The target is a cyclic nucleotide-binding domain-containing protein from Pseudonocardiales.

Target sequence: MSSPPAPGLYCVFRRREVVIPAGDQLPYVDEDWADALVVVASGEVDLCCSRGGSRRFGPGSLLFFVGLGLVALRNPGLGPTVLVAHSRS

Starting antibody Fv, with the heavy chain (HC) and light chain (LC) each numbered sequentially: VH: QVQLVQSGAEVKKPGSSVKVSCKASGDTSNIYTSSWVRQAPGQGLEWMGGINLLRGKPNYAPKFQDTVTITADKSTNTVYMEMRSLRSEDTAVYYCASYGYSNDDGDVVAPWGQGTLVTVSS VL: QSALTQPASVSGSPGQSITISCTGTSSDIGDDSEVSWYQQHPGKAPKLMIFDVSERPSGVSNRFSGSKSGNTASLTISGLQVEDEADYYCSSASGIRKIEVFGGGTKLTVL

The two are predicted to dock like this:
Amino acid sequence: MSSPPAPGLYCVFRRREVVIPAGDQLPYVDEDWADALVVVASGEVDLCCSRGGSRRFGPGSLLFFVGLGLVALRNPGLGPTVLVAHSRS
Amino acid sequence: QVQLVQSGAEVKKPGSSVKVSCKASGDTSNIYTSSWVRQAPGQGLEWMGGINLLRGKPNYAPKFQDTVTITADKSTNTVYMEMRSLRSEDTAVYYCASYGYSNDDGDVVAPWGQGTLVTVSS
Amino acid sequence: QSALTQPASVSGSPGQSITISCTGTSSDIGDDSEVSWYQQHPGKAPKLMIFDVSERPSGVSNRFSGSKSGNTASLTISGLQVEDEADYYCSSASGIRKIEVFGGGTKLTVL
């Protein structure tokens, strides 16, 4: 049996799923995704910026959304997109 | 494709207000922001502010923060710009412009309205 | 008032290449800002020619190209044609700062 780690060495993460139905989109604000590491678990997601371009990511993609100037997360596909967010809070 | 049609020309007295409309037609599902840009006679383009069409939240250039209100009506696909306390130097053509992406390949879609002349004279 | 500096005018002959500069601060042209170029013919609304420094929308000729170095963005028009005679504006926008600024504009004359 291993001993517990010393105080101050623990990482505590919350996990949540976000489902975007086919052809649908979510309005984006940084506050909803603060400190989140996001995995595209299934489907595709377009990261849509207020200016510049957009980018499409598929399953297995590892993403950090904050600070990119995003305005929407869009599901371009014919099935649901599932995003799994891992955050400290 | 997206087209923007603005309301007609206006003649105003100093101190009054004007409200210009900008109606979008076509496939607006991926149009995410709209901006207002003015151009005084013989002068360059000046950004006044914009609005996030999904959240309805406007942002303004500091010069216009106190005199301009930008709003959107999702049910009619129309964006409005109201400017108060008009002065003669506010005489300009006022453009609305939108920004978004095509659904097919994510190509940029950036239509402009035809412009609305606002003349402020005593 | 323009926060981005452009030359007032530039001229060239048909078939030549010309470059229009657009200079700002690091916050205007820096890493987190999107630089665009617009073409405006007399009496018409502006048309987007270049976005995100160097990208062309569909339907814009590959004679138009954009670049950035330091705090200066550049629009290059190769194979100049009479129809390219217009006013050209750069702009800088940031989704993070949620502001946009335009340059003062450059009148291109094709001789």
């Amino acid at each position: 049996m291993s001993s517990p780690p010393a105080p101050g060495l623990y990482c505590v993460f919350r996990r949540r799923e976000v489902v975007i139905p086919a052809g649908d989109q979510l309005p984006y604000v940084d506050e909803d995704w603060a400190d989140a590491l996001v995995v595209v678990a299934s489907g595709e997601v377009d990261l849509c910026c207020s200016r510049g371009g957009s980018r499409r990511f598929g399953p297995g993609s590892l993403l950090f959304f904050v600070g990119l100037g995003l305005v929407a997360l869009r599901n371009p596909g014919l099935g649901p997109t599932v995003l799994v967010a891992h955050s400290r809070s | 494709q997206v087209q923007l049609v603005q309301s007609g020309a206006e003649v105003k007295k100093p101190g009054s207000s004007v409200k210009v409309s900008c109606k979008a037609s076509g496939d607006t599902s991926n149009i995410y922001t709209s901006s207002w840009v003015r151009q005084a006679p013989g002068q360059g383009l000046e950004w006044m502010g914009g609005i996030n069409l999904l959240r309805g939240k406007p942002n303004y250039a500091p010069k216009f923060q106190d005199t301009v209100t930008i709003t959107a009506d999702k049910s009619t696909n129309t964006v409005y710009m109201e400017m108060r306390s008009l002065r003669s130097e506010d005489t300009a053509v006022y453009y609305c412009a939108s920004y978004g992406y095509s659904n097919d390949d994510g190509d940029v879609v950036a239509p402009w309205g035809q412009g609305t002349l606002v003349t402020v004279s005593s | 008032q323009s926060a981005l500096t452009q030359p007032a005018s530039v001229s060239g002959s048909p078939g030549q290449s010309i470059t229009i500069s657009c200079t700002g601060t690091s916050s205007d042209i820096g890493d987190d800002s999107e630089v665009s170029w617009y073409q405006q013919h007399p009496g018409k609304a502006p048309k987007l020619m270049i976005f995100d420094v160097s990208e062309r929308p569909s339907g814009v000729s590959n004679r138009f190209s954009g670049s950035k170095s330091g705090n200066t963005a550049s629009l290059t028009i190769s194979g100049l044609q009479v129809e390219d005679e217009a006013d050209y504006y750069c702009s800088s926008a940031s989704g993070i700062r949620k502001i946009e600024v335009f340059g003062g504009g450059t009148k291109l004359t094709v001789l």

All structures and binding outcomes described here are computed, and none comes from an experiment.

## Mutant 1: LC E55K + A93F

LC Glu55 in CDR-L2 has no stable target contact, and LC Ala93 in CDR-L3 rests against target Arg51. Computed binding goes up, and this mutant becomes the working design. Phe93 covers target Ser50 and Arg51, while Lys55 only grazes target Gly52 and Ser54. The ring may bury more of this loop, but the pose also shifts, and neither mutation is tested alone.

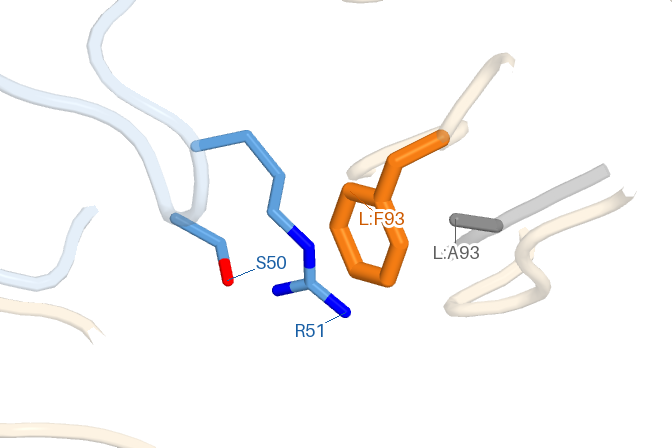
LC A93F beside target Ser50 and Arg51, with the old side chain gray, the new one orange and target residues blue. The close-ups each come from a single predicted structure, whose polar contacts are dashed; the description keeps to bonds found in a majority of the models.

## Mutant 2: HC I31L

HC Ile31 in CDR-H1 makes no lasting contact with the target. The mutation is predicted to be harmful and is dropped. Leu31 makes none either. HC Arg55 moves its salt bridge from target Glu31 to Asp32, and HC Tyr101 leaves target Val71, but these distant changes offer no clear explanation.

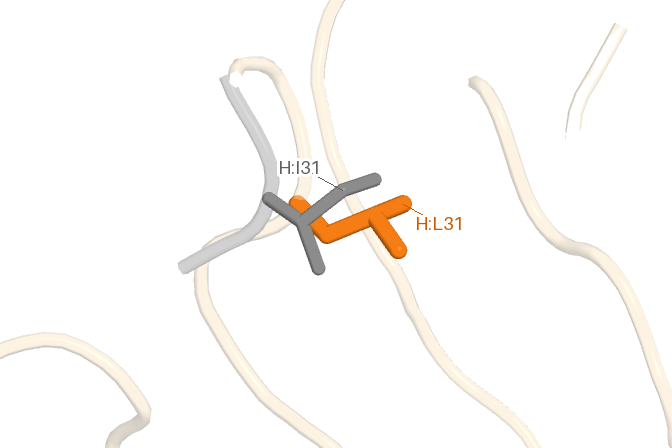
HC I31L, with no target residue near enough to show.

## Mutant 3: LC E34L

LC Glu34 in CDR-L1 lies against target Cys49 and Arg51 and hydrogen-bonds to the backbone from Ser50 to Gly53. The mutant is expected to be a weaker binder and is set aside. Leu34 keeps the packing but cannot form hydrogen bonds with its side chain, probably leaving the loop backbone without a polar partner.

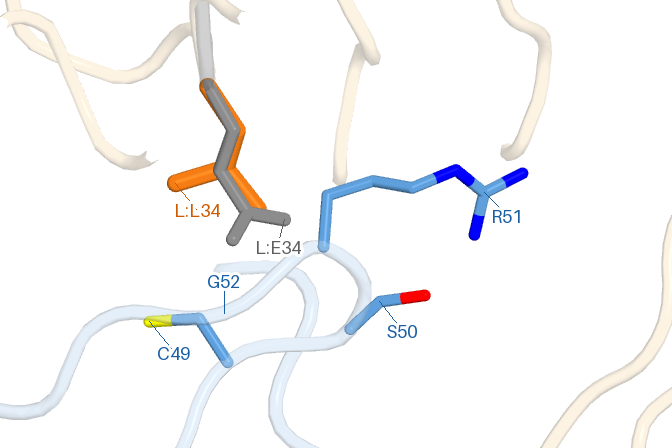
LC E34L near target Cys49 to Gly52, with the old binder superposed on the new pose.

## Mutant 4: HC Y32W + HC L54E + LC F51N

HC Tyr32 in CDR-H1 contacts target Pro27, Val71 and Ala72, HC Leu54 in CDR-H2 contacts target Pro27 and Val29, and LC Phe51 in the framework meets target Gly52. The combination is predicted to be helpful and is carried forward. Trp32 keeps the hydrophobic contacts and also packs against and hydrogen-bonds to target Gln25. Glu54 retains the partners of Leu54, and Asn51 hydrogen-bonds to the backbone of target Arg51. The added polar contacts may help, though no single mutation can be credited.

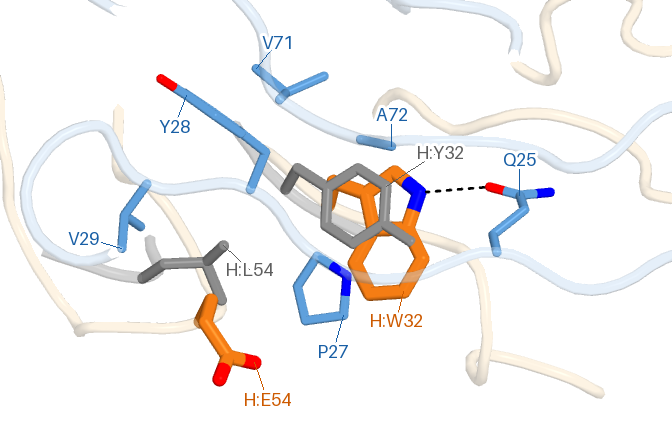
HC Y32W + L54E near target Gln25, Pro27, Val29, Val71 and Ala72.

## Mutant 5: HC Y99H + HC N103T + LC E100W

HC Tyr99 in CDR-H3 packs against target Arg51, with which LC Glu100 in CDR-L3 forms a salt bridge. HC Asn103 hydrogen-bonds to target Gly23, Gln25 and Arg74. Computed binding goes down sharply, and the mutant is discarded. No reliable complex is predicted, so new contacts cannot be assigned. Removing the countercharge to Arg51 is one plausible cause among the simultaneous changes.

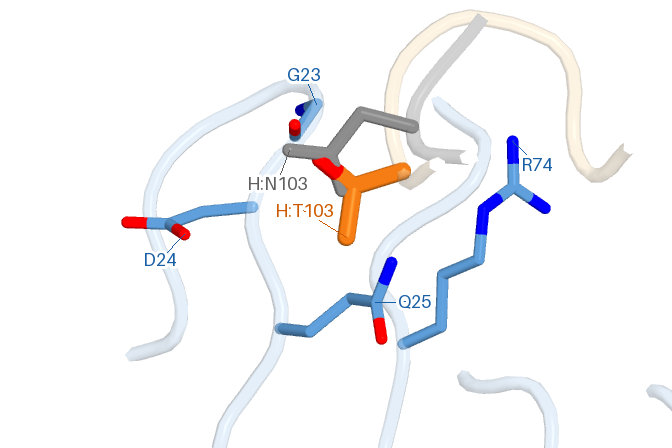
HC N103T near target Gly23, Gln25 and Arg74, with the mutant superposed on the earlier pose.

## Mutant 6: HC R55Y

HC Arg55 in CDR-H2 lies along target Val29 and forms a salt bridge with target Asp32. A much weaker binder is expected, so Arg55 stays. The model cannot place this mutant with confidence. Tyrosine lacks the positive charge that probably suits this acidic stretch of the target.

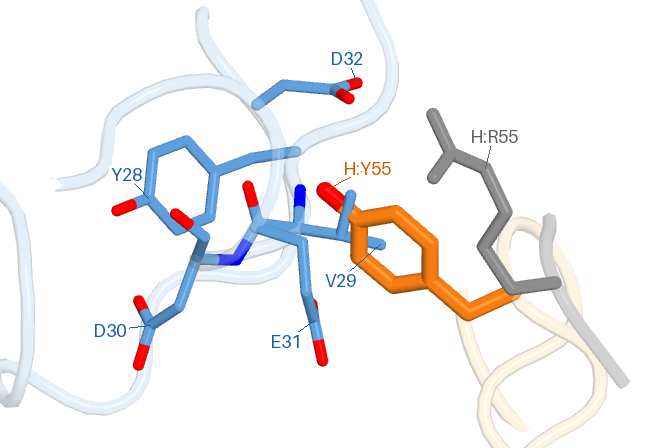
HC R55Y near target Val29, Glu31 and Asp32, with the mutant superposed on the earlier pose.

## Mutant 7: HC G106V

HC Gly106 in CDR-H3 just brushes target Arg74. Valine is predicted to be harmful here and is not kept. It finds no stable contact, although HC Thr33 gains a hydrogen bond to target Ser50. The contacts do not explain the decline; the loop may need backbone angles that glycine adopts more easily.

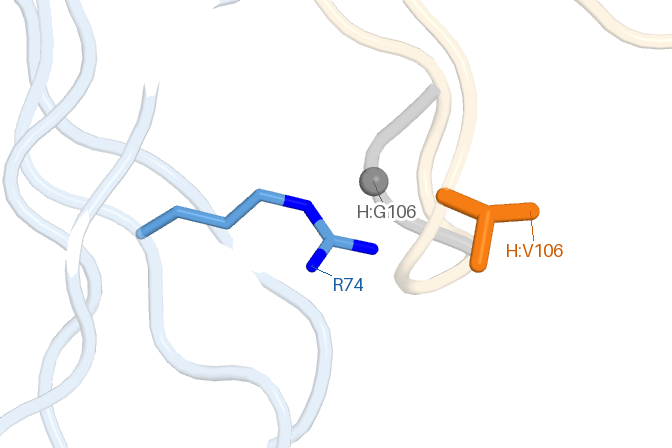
HC G106V beside target Arg74.

## Mutant 8: HC W32F

HC Trp32 covers target Gln25, Pro27, Val71 and Ala72 and hydrogen-bonds to Gln25. The mutant is expected to be a stronger binder and becomes the working design. Phe32 keeps the packing without the hydrogen bond. HC Asn30 now bonds to target Gln25 and HC Thr33 to target Ser50, while HC Asn103 releases target Gly23. The smaller ring may fit this mostly nonpolar patch better and let its neighbors supply the polar contacts.

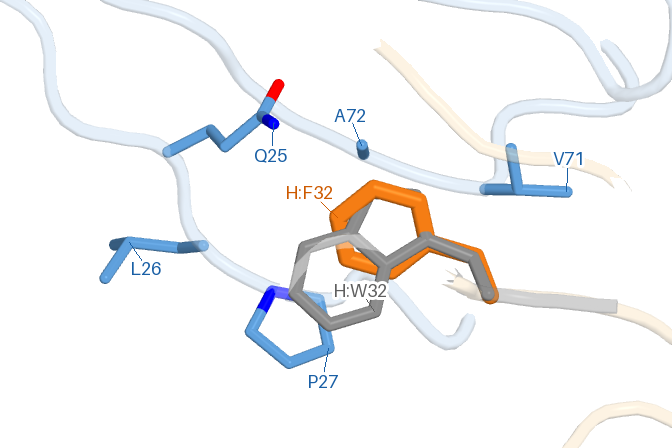
HC W32F among target Gln25, Pro27, Val71 and Ala72.

## Mutant 9: HC Y99L

HC Tyr99 rests against target Arg51. With leucine, computed binding goes down steeply, and tyrosine is retained. Leu99 still touches Arg51, but HC Thr33 loses its bond to target Ser50 and HC Tyr101 leaves target Cys49. A broad aromatic face probably supports the arginine, perhaps through a cation–π interaction that leucine cannot offer.

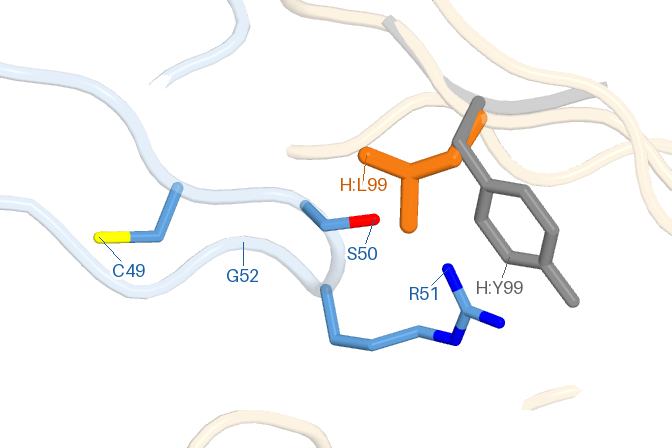
HC Y99L near target Cys49 to Gly52.

## Mutant 10: HC N30G + S35R + S102A

HC Asn30 and Ser35 in CDR-H1 hydrogen-bond to target Gln25 and Arg51, respectively, and HC Ser102 in CDR-H3 lightly touches target Gln25 and Arg74. The set is predicted to be very harmful and is rejected. No dependable pose emerges. Arg35 could crowd and repel target Arg51, but its effect cannot be separated from the loss of the other polar side chains.

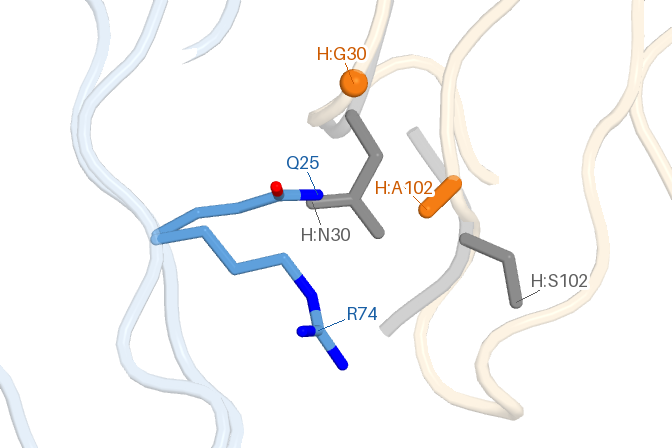
HC N30G + S102A near target Gln25 and Arg74, with the mutant superposed on the earlier pose.

## Mutant 11: LC F93Y

LC Phe93 covers target Ser50 and Arg51. The mutation is predicted to be harmless but brings no clear gain, so Phe93 stays. Tyr93 touches the same residues, suggesting that the ring provides the contact and the hydroxyl adds little.

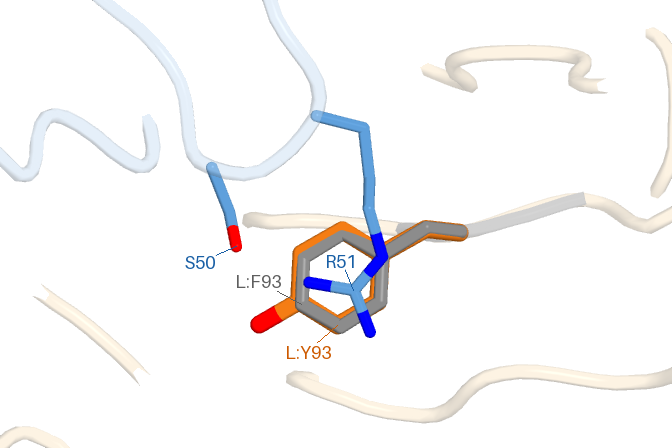
LC F93Y beside target Ser50 and Arg51.

## Mutant 12: HC V108L

HC Val108 in CDR-H3 contacts target Gly52. Computed binding goes up, and the mutation joins the working design. Leu108 reaches target Arg51 as well, and LC Asp52 settles against target Gly52, although LC Glu34 loses its bond to the backbone of target Ser50. The longer side chain probably fills space beside the loop.

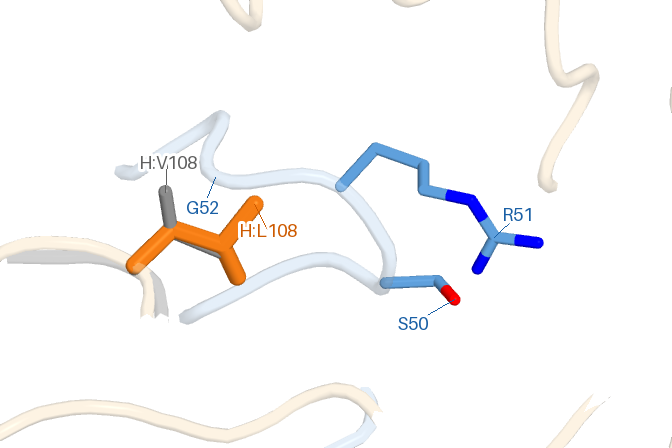
HC V108L near target Ser50, Arg51 and Gly52.

## Mutant 13: HC Y101F

HC Tyr101 in CDR-H3 packs against target Cys48 and Gly52 and hydrogen-bonds to the backbone of Cys49, Gly52 and Gly53, while its own backbone bonds to target Gln25. Computed binding is essentially unchanged, and Tyr101 stays. Phe101 keeps the Gln25 bond and packs against target Cys48, Val71 and Ala72, and LC Lys55 gains a hydrogen bond to target Ser54. These new contacts may offset the missing hydroxyl.

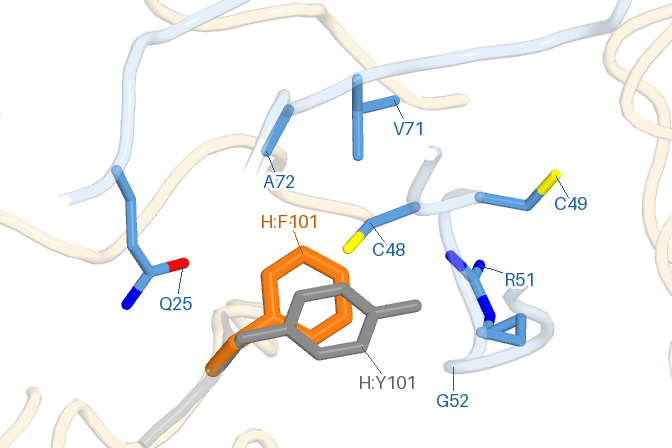
HC Y101F among target Gln25, Cys48, Cys49, Gly52, Val71 and Ala72.

## Mutant 14: LC F93Y

This mutation recurs, now alongside HC Leu108, with LC Phe93 still against target Ser50 and Arg51. Again it is predicted to be neutral and is not adopted. Tyr93 keeps the same partners, so either ring appears to serve.

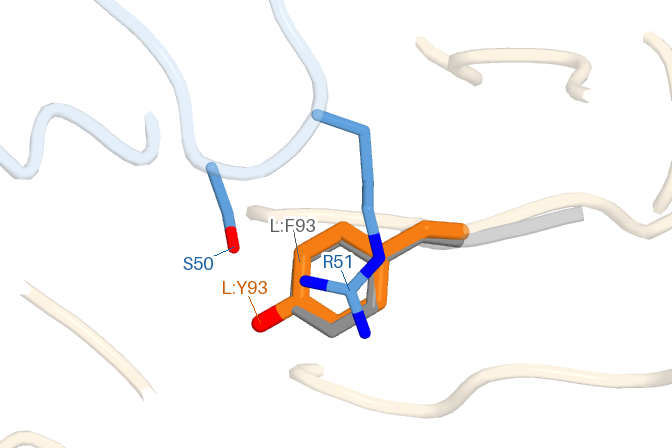
LC F93Y next to target Ser50 and Arg51.

## Mutant 15: HC E54L + Y101W + L108S

HC Glu54 contacts target Pro27 and Val29, HC Tyr101 links target Gln25 with the Cys48 to Gly53 segment, and HC Leu108 covers target Arg51 and Gly52. The mutant is expected to be a far weaker binder and is discarded. Leu54 keeps the same partners, Trp101 retains its packing but loses the hydrogen bonds, and Ser108 hardly reaches the loop. A poorer fit around Gly52 is plausible, though the mutations cannot be judged separately.

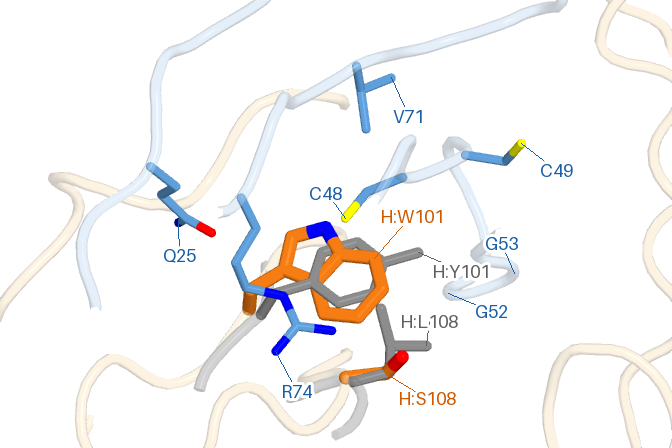
HC Y101W + L108S near target Gln25, Cys48, Gly52 and Gly53.

## Final design and target preferences

The best design overall is mutant 12, which carries HC Y32F + L54E + V108L and LC F51N + E55K + A93F. It has a confidently modelled interface and is expected to be a much stronger binder than the starting Fv.

Final sequence: VH: QVQLVQSGAEVKKPGSSVKVSCKASGDTSNIFTSSWVRQAPGQGLEWMGGINLERGKPNYAPKFQDTVTITADKSTNTVYMEMRSLRSEDTAVYYCASYGYSNDDGDLVAPWGQGTLVTVSS VL: QSALTQPASVSGSPGQSITISCTGTSSDIGDDSEVSWYQQHPGKAPKLMINDVSKRPSGVSNRFSGSKSGNTASLTISGLQVEDEADYYCSSFSGIRKIEVFGGGTKLTVL

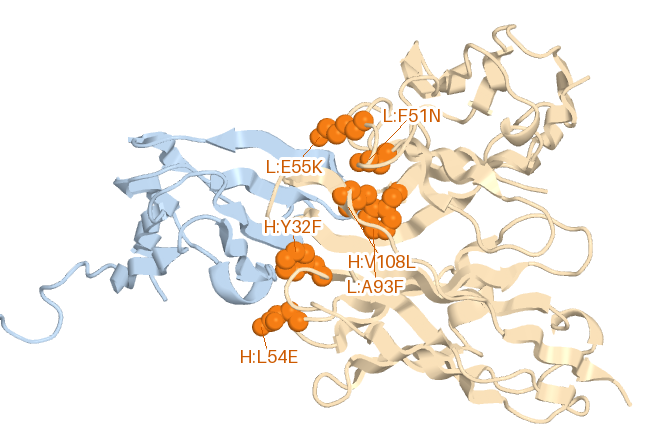
The final complex, with the target pale blue, the binder pale orange and side chains that differ from the start as orange spheres.

The predictions favor a binder that encloses target Arg51 and its neighboring glycines. That means tyrosine at HC 99, leucine over valine at HC 108, phenylalanine or tyrosine at LC 93, and glutamate at LC 34 to bond with the loop backbone. LC Glu100 supplies a countercharge, though it is never changed alone.

Elsewhere, they favor phenylalanine over tryptophan at HC 32 against target Pro27, Val71 and Ala72, tyrosine or phenylalanine at HC 101 against target Cys48, and arginine at HC 55 facing target Glu31 and Asp32. HC Asn30 and Asn103 provide polar partners for target Gln25, with their individual contributions untested.

The predictions argue against removing the ring at HC 99, the charge at HC 55 or the polar side chain at LC 34. They also disfavor replacing HC Ile31 with leucine or HC Gly106 with valine, even though these positions have little or no contact with the target.